# Shaping a minibinder against a DjlA-type co-chaperone domain

A tyrosine on a loop, with a histidine beside it, marks one edge of this site, which otherwise lies mostly across helices. The target is the co-chaperone DjlA N-terminal domain-containing protein of Pseudomonas leptonychotis, and the binder is a helical miniprotein of 90 residues.

Target sequence: MITAQHILQRHNLPANYLYLLELIPLIEMVWVDGKNQHQEILILQEFTVKHLAMLSRDAGGLEVISVAEANRFVDFFLTHRPDPSLLAELKELAFERLQARADKQHNQTIIAHCMDIAAACVLEYPYHASERIRVEEKALLQEIIAALDLPESQAD

Starting binder: SILEFLMEFVQSFRDFLRELIEDLEKNNGDKEELKFIKKALKKVEKIFEKLEKMREKGGDFDYEELEKLESEFKKIQRAFILKFFGIERR

Computed backbone of the complex, before any changes:
Amino acid sequence: MITAQHILQRHNLPANYLYLLELIPLIEMVWVDGKNQHQEILILQEFTVKHLAMLSRDAGGLEVISVAEANRFVDFFLTHRPDPSLLAELKELAFERLQARADKQHNQTIIAHCMDIAAACVLEYPYHASERIRVEEKALLQEIIAALDLPESQAD
Amino acid sequence: SILEFLMEFVQSFRDFLRELIEDLEKNNGDKEELKFIKKALKKVEKIFEKLEKMREKGGDFDYEELEKLESEFKKIQRAFILKFFGIERR
Repeated sequence: MITAQHILQRHNLPANYLYLLELIPLIEMVWVDGKNQHQEILILQEFTVKHLAMLSRDAGGLEVISVAEANRFVDFFLTHRPDPSLLAELKELAFERLQARADKQHNQTIIAHCMDIAAACVLEYPYHASERIRVEEKALLQEIIAALDLPESQAD
Repeated sequence: SILEFLMEFVQSFRDFLRELIEDLEKNNGDKEELKFIKKALKKVEKIFEKLEKMREKGGDFDYEELEKLESEFKKIQRAFILKFFGIERR
């Protein structure tokens, strides 16, 4: 909690960006090949809209962060590849917060969107091209799954 | 529109699977992998056909059916990605 605000302040980022940290794993999936691509951006935008709606529902219908502010966050991280140290700090912070919440279904939703972005990246390249990018996509997706995949129900 | 976006995603995946099948057949690829991909393609082609029919209705389509098709497509694509990357989950 205090760590999140201090990291954001140190990088001259608005304090309310702490509500958008869940987007960081998706943003990393977008940048895995060094480019941002049309379908990957659409998936991120769809998740962002749904995330803002969830934040409002959890706040009793009050607006937690505006669409305009969320768009500025997304634009900041997608207009140019962010500094790797900033992205790494925010990713670790996002993972810590999601692990502390321990919301299994929410974490599965984040993993699912990361898989959708990975799929979009794979589809943008001819099958025989960019094998290195596919290795990097796999590694990042495995890291996200390892960080967020809570034990499945034993009822099955 | 939402329909056109979904059709774009489905078409991209369909075209990728067709290319992958062609490559595997040319290079005598693994038969079990080829069978898995062909099954996925068949399902995706059916979804695309249903989306085309919905588009022909000119925007007077069943939104609930669109959501069902999107869910089916995402389930197929996500299962494919896990297998394609060799990532094991339960």

Every structure and change in binding here is a computed prediction, not a measurement. Substitutions are always in the binder, and each design is made from the running best, initially the starting sequence.

## Design 1: F9→M, D23→Y, R90→K

In the binder's first helix, F9 rests on target Q39, L42 and I43, while D23 touches target Y127 and hydrogen-bonds to H128. Terminal R90 grazes target E152. With these substitutions, predicted binding is flat against the running best, which stays.

M9 only brushes Q39, Y23 keeps both neighbors without the bond, and K90 has no steady partner. Binder E8 and S12 also lose hydrogen bonds, so these contacts may be dispensable.

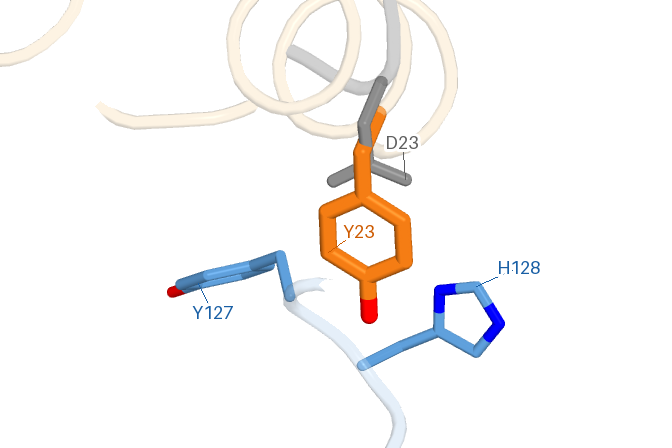
D23→Y beside target Y127 and H128, with the old side chain gray, the new one orange and target residues blue. Each close-up shows one of several predicted models, with close polar atoms joined by dashes; only those that persist from model to model count as bonds in the text.

## Design 2: F16→Y, F84→I, R89→Y

F16 lies against target V122, L123 and Y127, and F84, in the third helix, against V122, Y127 and R134. In the tail, R89 touches target I145, hydrogen-bonds to Q108 and pairs with D149. If these substitutions go ahead, the running best is predicted to be outperformed, and all three carry forward.

Y89 spreads over target I111, M115, I145 and D149, while Y16 and I84 touch less than their predecessors. A ring covering this largely nonpolar patch is the likeliest gain, though it is not tested alone.

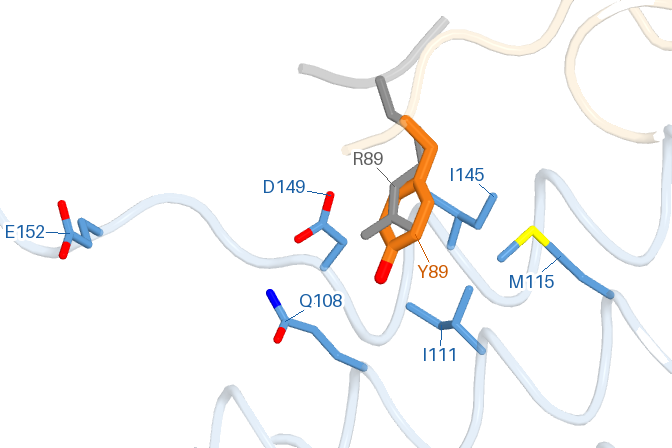
R89→Y among target Q108, I111, M115, I145 and D149.

## Design 3: F13→I, F85→Y, Y89→M

F13 touches target L123, and Y89 covers its patch. F85 sits among target A118, V122, R134, E137, K138 and L141. For this variant, predicted binding strength shrinks sharply.

I13 keeps L123. Y85 hydrogen-bonds to E137 but loses A118, V122 and R134, and M89 gives up target M115 and D149. The new bond probably cannot repay the lost packing.

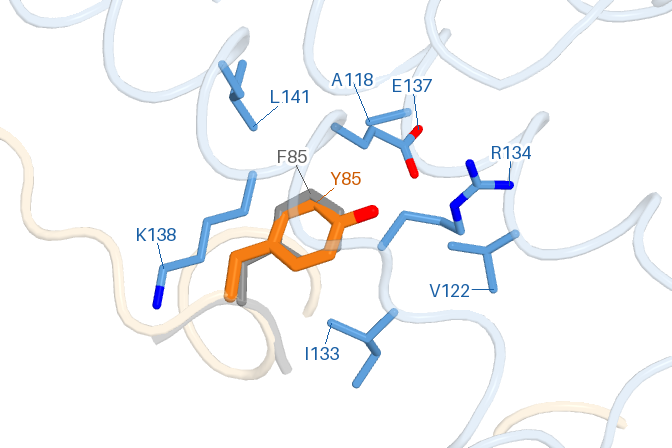
F85→Y among target A118, V122, R134, E137, K138 and L141.

## Design 4: E8→Q, Y16→G, Q77→L

E8 hydrogen-bonds to target H38, Y16 touches L123, and Q77, in the third helix, meets A119. Predicted binding is far down on the running best.

Q8 and G16 hardly reach the target, while L77 adds target D116. Glycine may destabilize the helix, and leucine may crowd a carboxylate that prefers polar company.

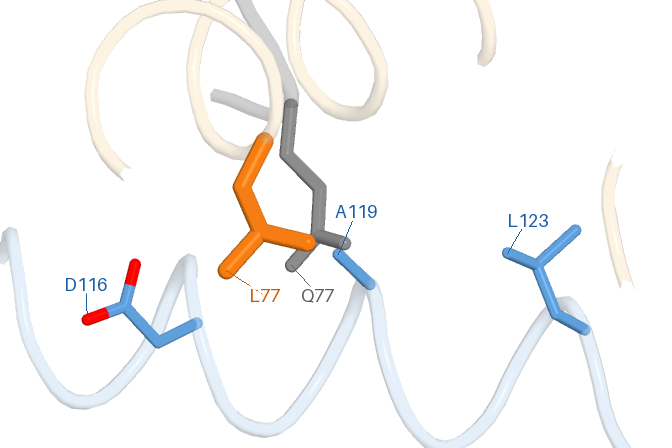
Q77→L near target D116, A119 and L123.

## Design 5: E8→K, F9→Q, Q77→Y

E8 and F9 engage the target helix bearing H38 and L42, while Q77 meets A119. If these substitutions go ahead, the running best is expected to remain much the better binder.

The pose shifts. Y77 hydrogen-bonds to target D116, but K8 and Q9 make only glancing contact, and binder Y16 and L20 lose their packing. The first helix seems to have been displaced.

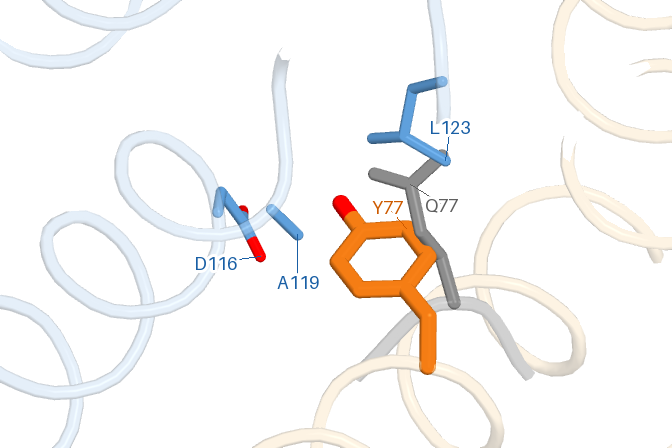
Q77→Y near target D116, A119 and L123.

## Design 6: E8→K, I87→A, Y89→W

E8 bonds to target H38. In the tail, I87 lies on target K138, L141 and Q142, and Y89 on the I111 patch. Computed binding strength falls steeply.

No reliable pose emerges, so contacts cannot explain the result. Changing both hydrophobic tail residues may unseat that end.

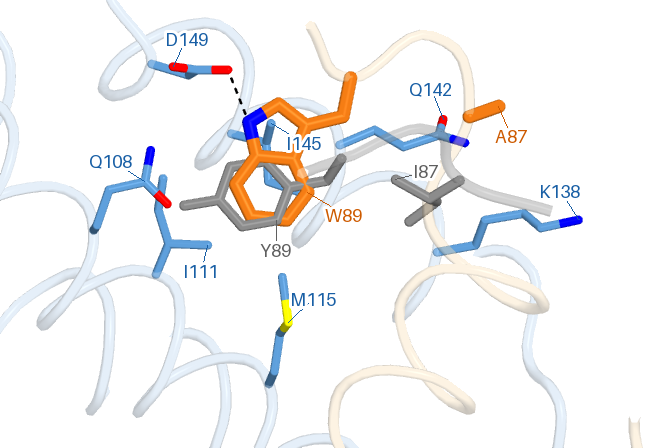
Y89→W and I87→A with target I111, M115, K138, Q142 and I145.

## Design 7: F9→Y, I84→M, F85→W

F9 covers target Q39, L42 and I43, I84 grazes V122 and R134, and F85 fills the pocket by L141. Predicted binding is level with the running best, which stays.

Y9 hydrogen-bonds to the backbone of target A120, M84 has no lasting contact, and W85 keeps target A118, E137, K138 and L141. The pocket apparently accepts a larger ring.

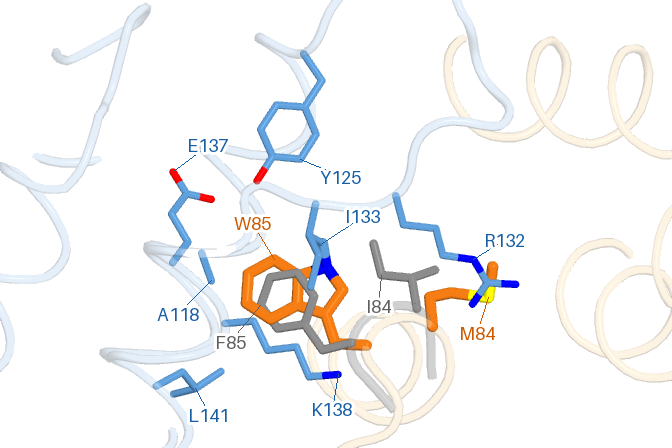
F85→W and I84→M near target A118, E137, K138 and L141.

## Design 8: D23→T, R78→W, Y89→L

D23 now only brushes target H128. R78, in the third helix, lies on target A112 and M115 and forms a salt bridge with D116, while Y89 covers its patch. The running best is predicted to remain far ahead.

T23 touches target Y127, W78 replaces the salt bridge with a hydrogen bond, and L89 retains only I145. Lost charge pairing and reduced coverage could both contribute.

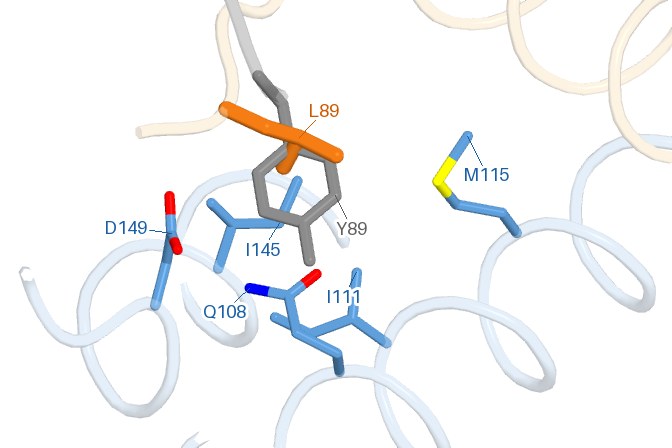
Y89→L near target I111, M115, I145 and D149.

## Design 9: F9→N, F13→V, Q77→F

F9 rests on target Q39, L42 and I43, F13 on L123, and Q77 on A119. For this variant, modelled binding weakens greatly.

N9 just reaches Q39, V13 keeps L123, and F77 touches both A119 and L123. A ring at 77 apparently cannot replace two removed from the first helix.

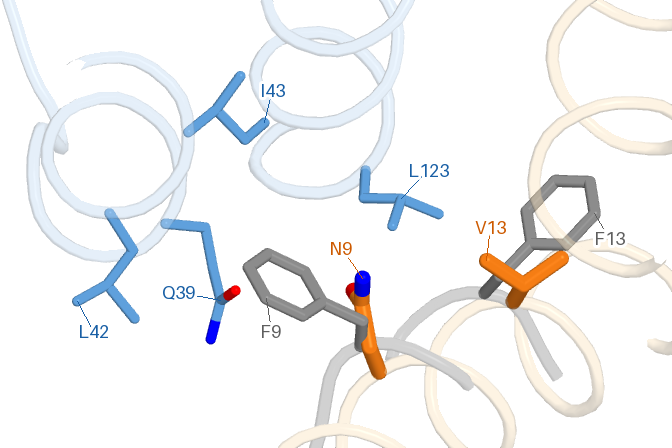
F9→N and F13→V facing target Q39, L42, I43 and L123.

## Design 10: F9→Y, F13→W, Q77→N

The same three residues change, again starting from their contacts around target Q39, L123 and A119. Predicted binding is about even with the running best, which is kept.

Y9 bonds to the target A120 backbone, W13 spans A119 and L123, and N77 keeps A119. Comparison with design 9 suggests that large rings at 9 and 13, a polar residue at 77, or both, suit this surface.

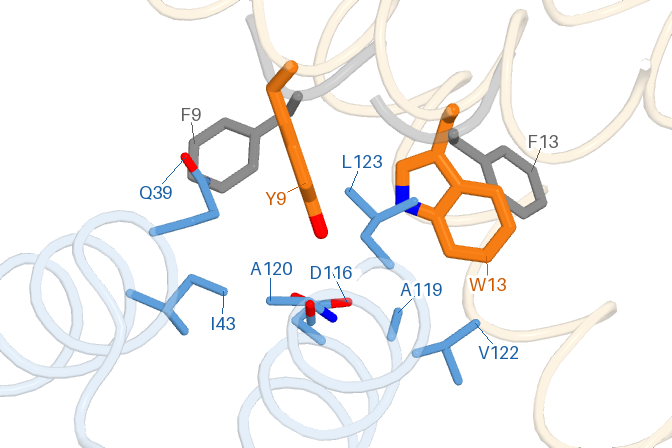
F9→Y and F13→W near target Q39, A119, A120 and L123.

## Design 11: F13→L, L20→I, L82→D

F13 touches target L123, L20 meets Y127, and L82, in the third helix, lies on M115. If these substitutions go ahead, the running best is predicted to bind far better.

L13 and I20 keep their partners, but D82 scarcely meets M115, and binder I87 and Y89 lose contacts. A charge beside methionine plausibly loosens the neighboring tail.

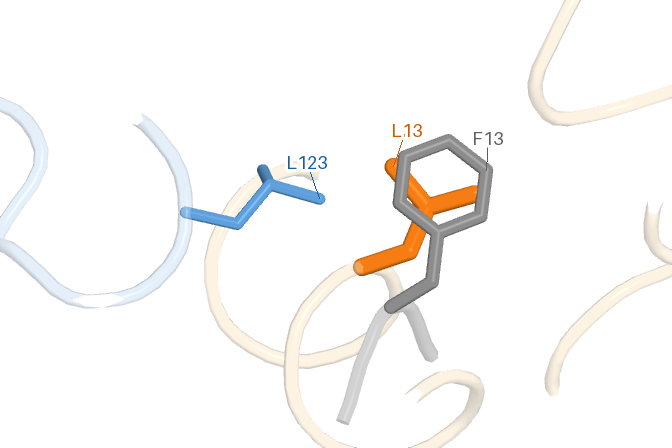
F13→L beside target L123.

## Design 12: E33→I, I81→V, Y89→D

E33, in the second helix, grazes target Y127. I81 sits on target A119, and Y89 spans I111 to D149. Predicted binding strength drops heavily.

The pose is too uncertain to read. Aspartate at 89 would remove the ring and could repel target D149, but that is conjecture.

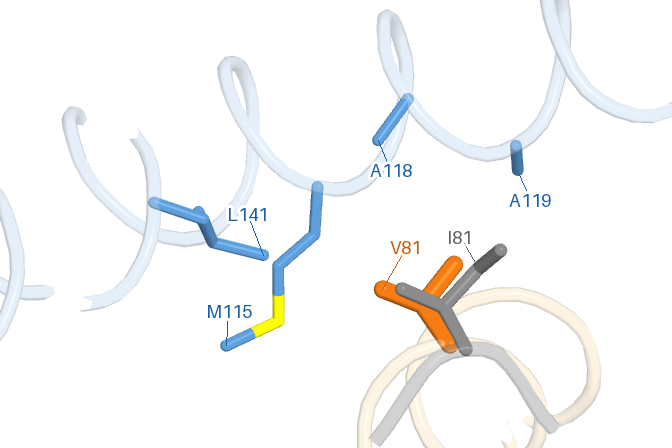
I81→V near target M115, A118, A119 and L141.

## Design 13: F13→L, I81→F, I87→L

F13 meets target L123, I81 meets A119, and I87 lies on K138, L141 and Q142. Predicted binding is down on the running best.

Both leucines keep their partners, and F81 adds target V122 and L123. However, binder L20 loses target Y127 and binder F85 loses R134, so the extra bulk may disturb packing elsewhere.

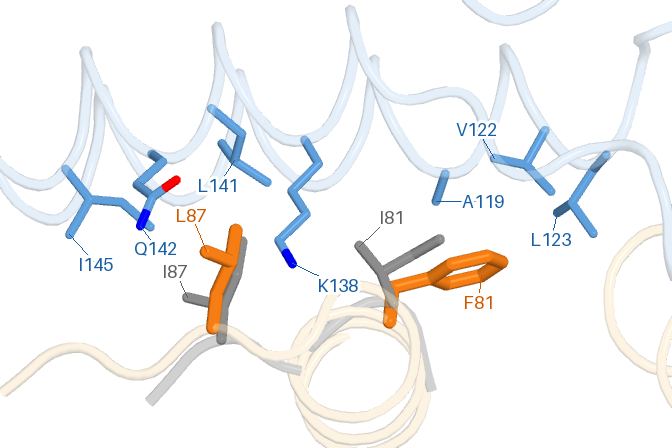
I87→L and I81→F near target A119, V122, L123, K138, L141 and Q142.

## Design 14: D23→T, R78→W, I87→T

D23 brushes target H128, R78 pairs with D116, and I87 rests by L141. The running best is expected to stay the stronger binder by a wide margin.

There is no trustworthy pose to inspect. Design 8 shares the first two substitutions, which casts suspicion on them without clearing the polar threonine at 87.

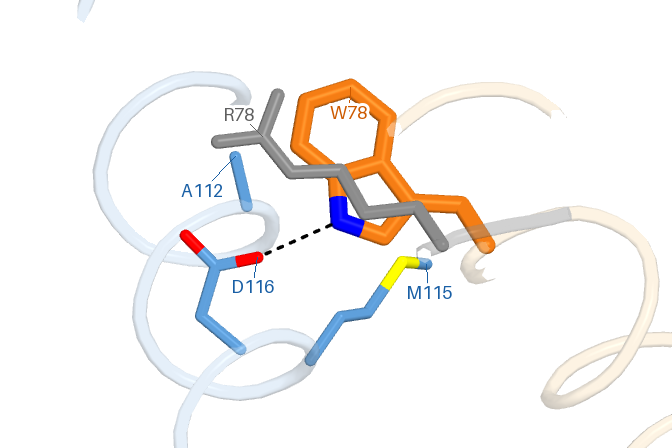
R78→W beside target A112, M115 and D116.

## Design 15: F9→L, L82→V, Y89→W

F9 covers target Q39, L42 and I43, while L82 and Y89 share target M115. For this variant, computed binding strength shrinks greatly.

W89 widens its footprint and hydrogen-bonds to target Q108. Yet L9 keeps only Q39, V82 nearly leaves M115, and binder F85 loses target E137, K138 and L141. Disturbing that pocket may outweigh the added contact.

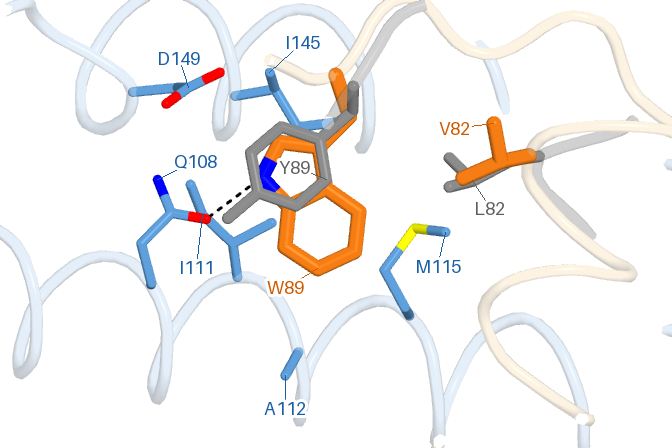
Y89→W and L82→V near target Q108, I111, A112, M115 and I145.

## Design 16: S12→D, E33→F, K74→R

S12 hydrogen-bonds to target Q39, E33 grazes Y127, and K74, in the third helix, lightly touches E46 and D116. Predicted binding is up on the running best, and all three substitutions carry forward.

D12 keeps the bond, and R74 forms a second salt bridge to D116. F33 settles against Y127, which binder Y16 and I84 now also touch. Charge pairing and aromatic packing could each help, but their shares are unknown.

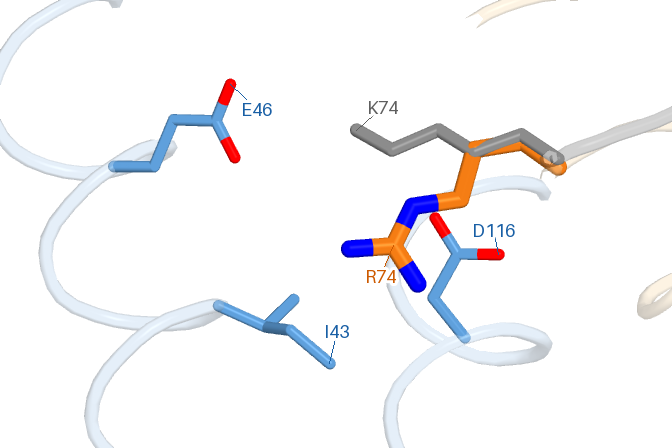
K74→R near target I43, E46 and D116.

## Design 17: F13→H, Y16→K, L82→F

F13 touches target L123, Y16 spans L123 and Y127, and L82 lies on M115. If these substitutions go ahead, the running best is predicted to remain far stronger.

K16 gains a salt bridge to target E124 but leaves Y127, H13 makes only faint contact, and F82 has no steady partner. The new ion pair probably cannot offset the lost nonpolar packing.

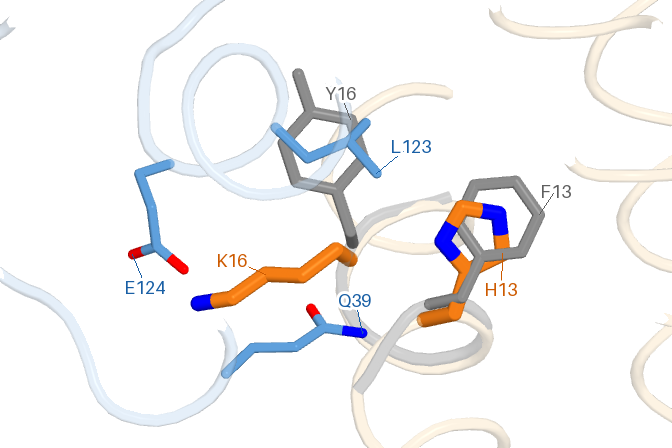
Y16→K and F13→H near target Q39, L123 and E124, with the old binder laid onto the new pose.

## What this target wants from a binder

Design 16 is the overall best, with a confidently modelled interface and far better predicted binding than the start. It carries S12→D, F16→Y, E33→F, K74→R, F84→I and R89→Y.

Final binder: SILEFLMEFVQDFRDYLRELIEDLEKNNGDKEFLKFIKKALKKVEKIFEKLEKMREKGGDFDYEELEKLESEFRKIQRAFILKIFGIEYR

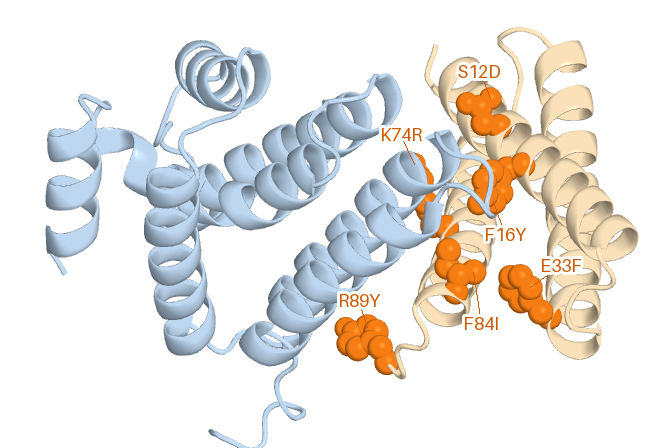
The final complex, with the target pale blue, the binder pale orange and side chains that differ from the start as orange spheres.

Because substitutions always come in groups, single-position preferences are inferences. The predictions favor a hydrophobic third helix and tail: phenylalanine or tryptophan at 85 by target L141, isoleucine at 81 and 87, leucine at 82, and tyrosine at 89 over target I111, M115 and I145. They favor arginines at 74 and 78 facing target D116, with an amide at 77.

Elsewhere, they favor large rings at 13 and 16 against target L123, and L20 and F33 around target Y127. Position 9 tolerates phenylalanine, tyrosine or methionine.

The predictions argue against shrinking these side chains, putting bulky hydrophobic residues at 77 or 78, placing acids at 82 or 89, and trading nonpolar packing for an isolated polar bond.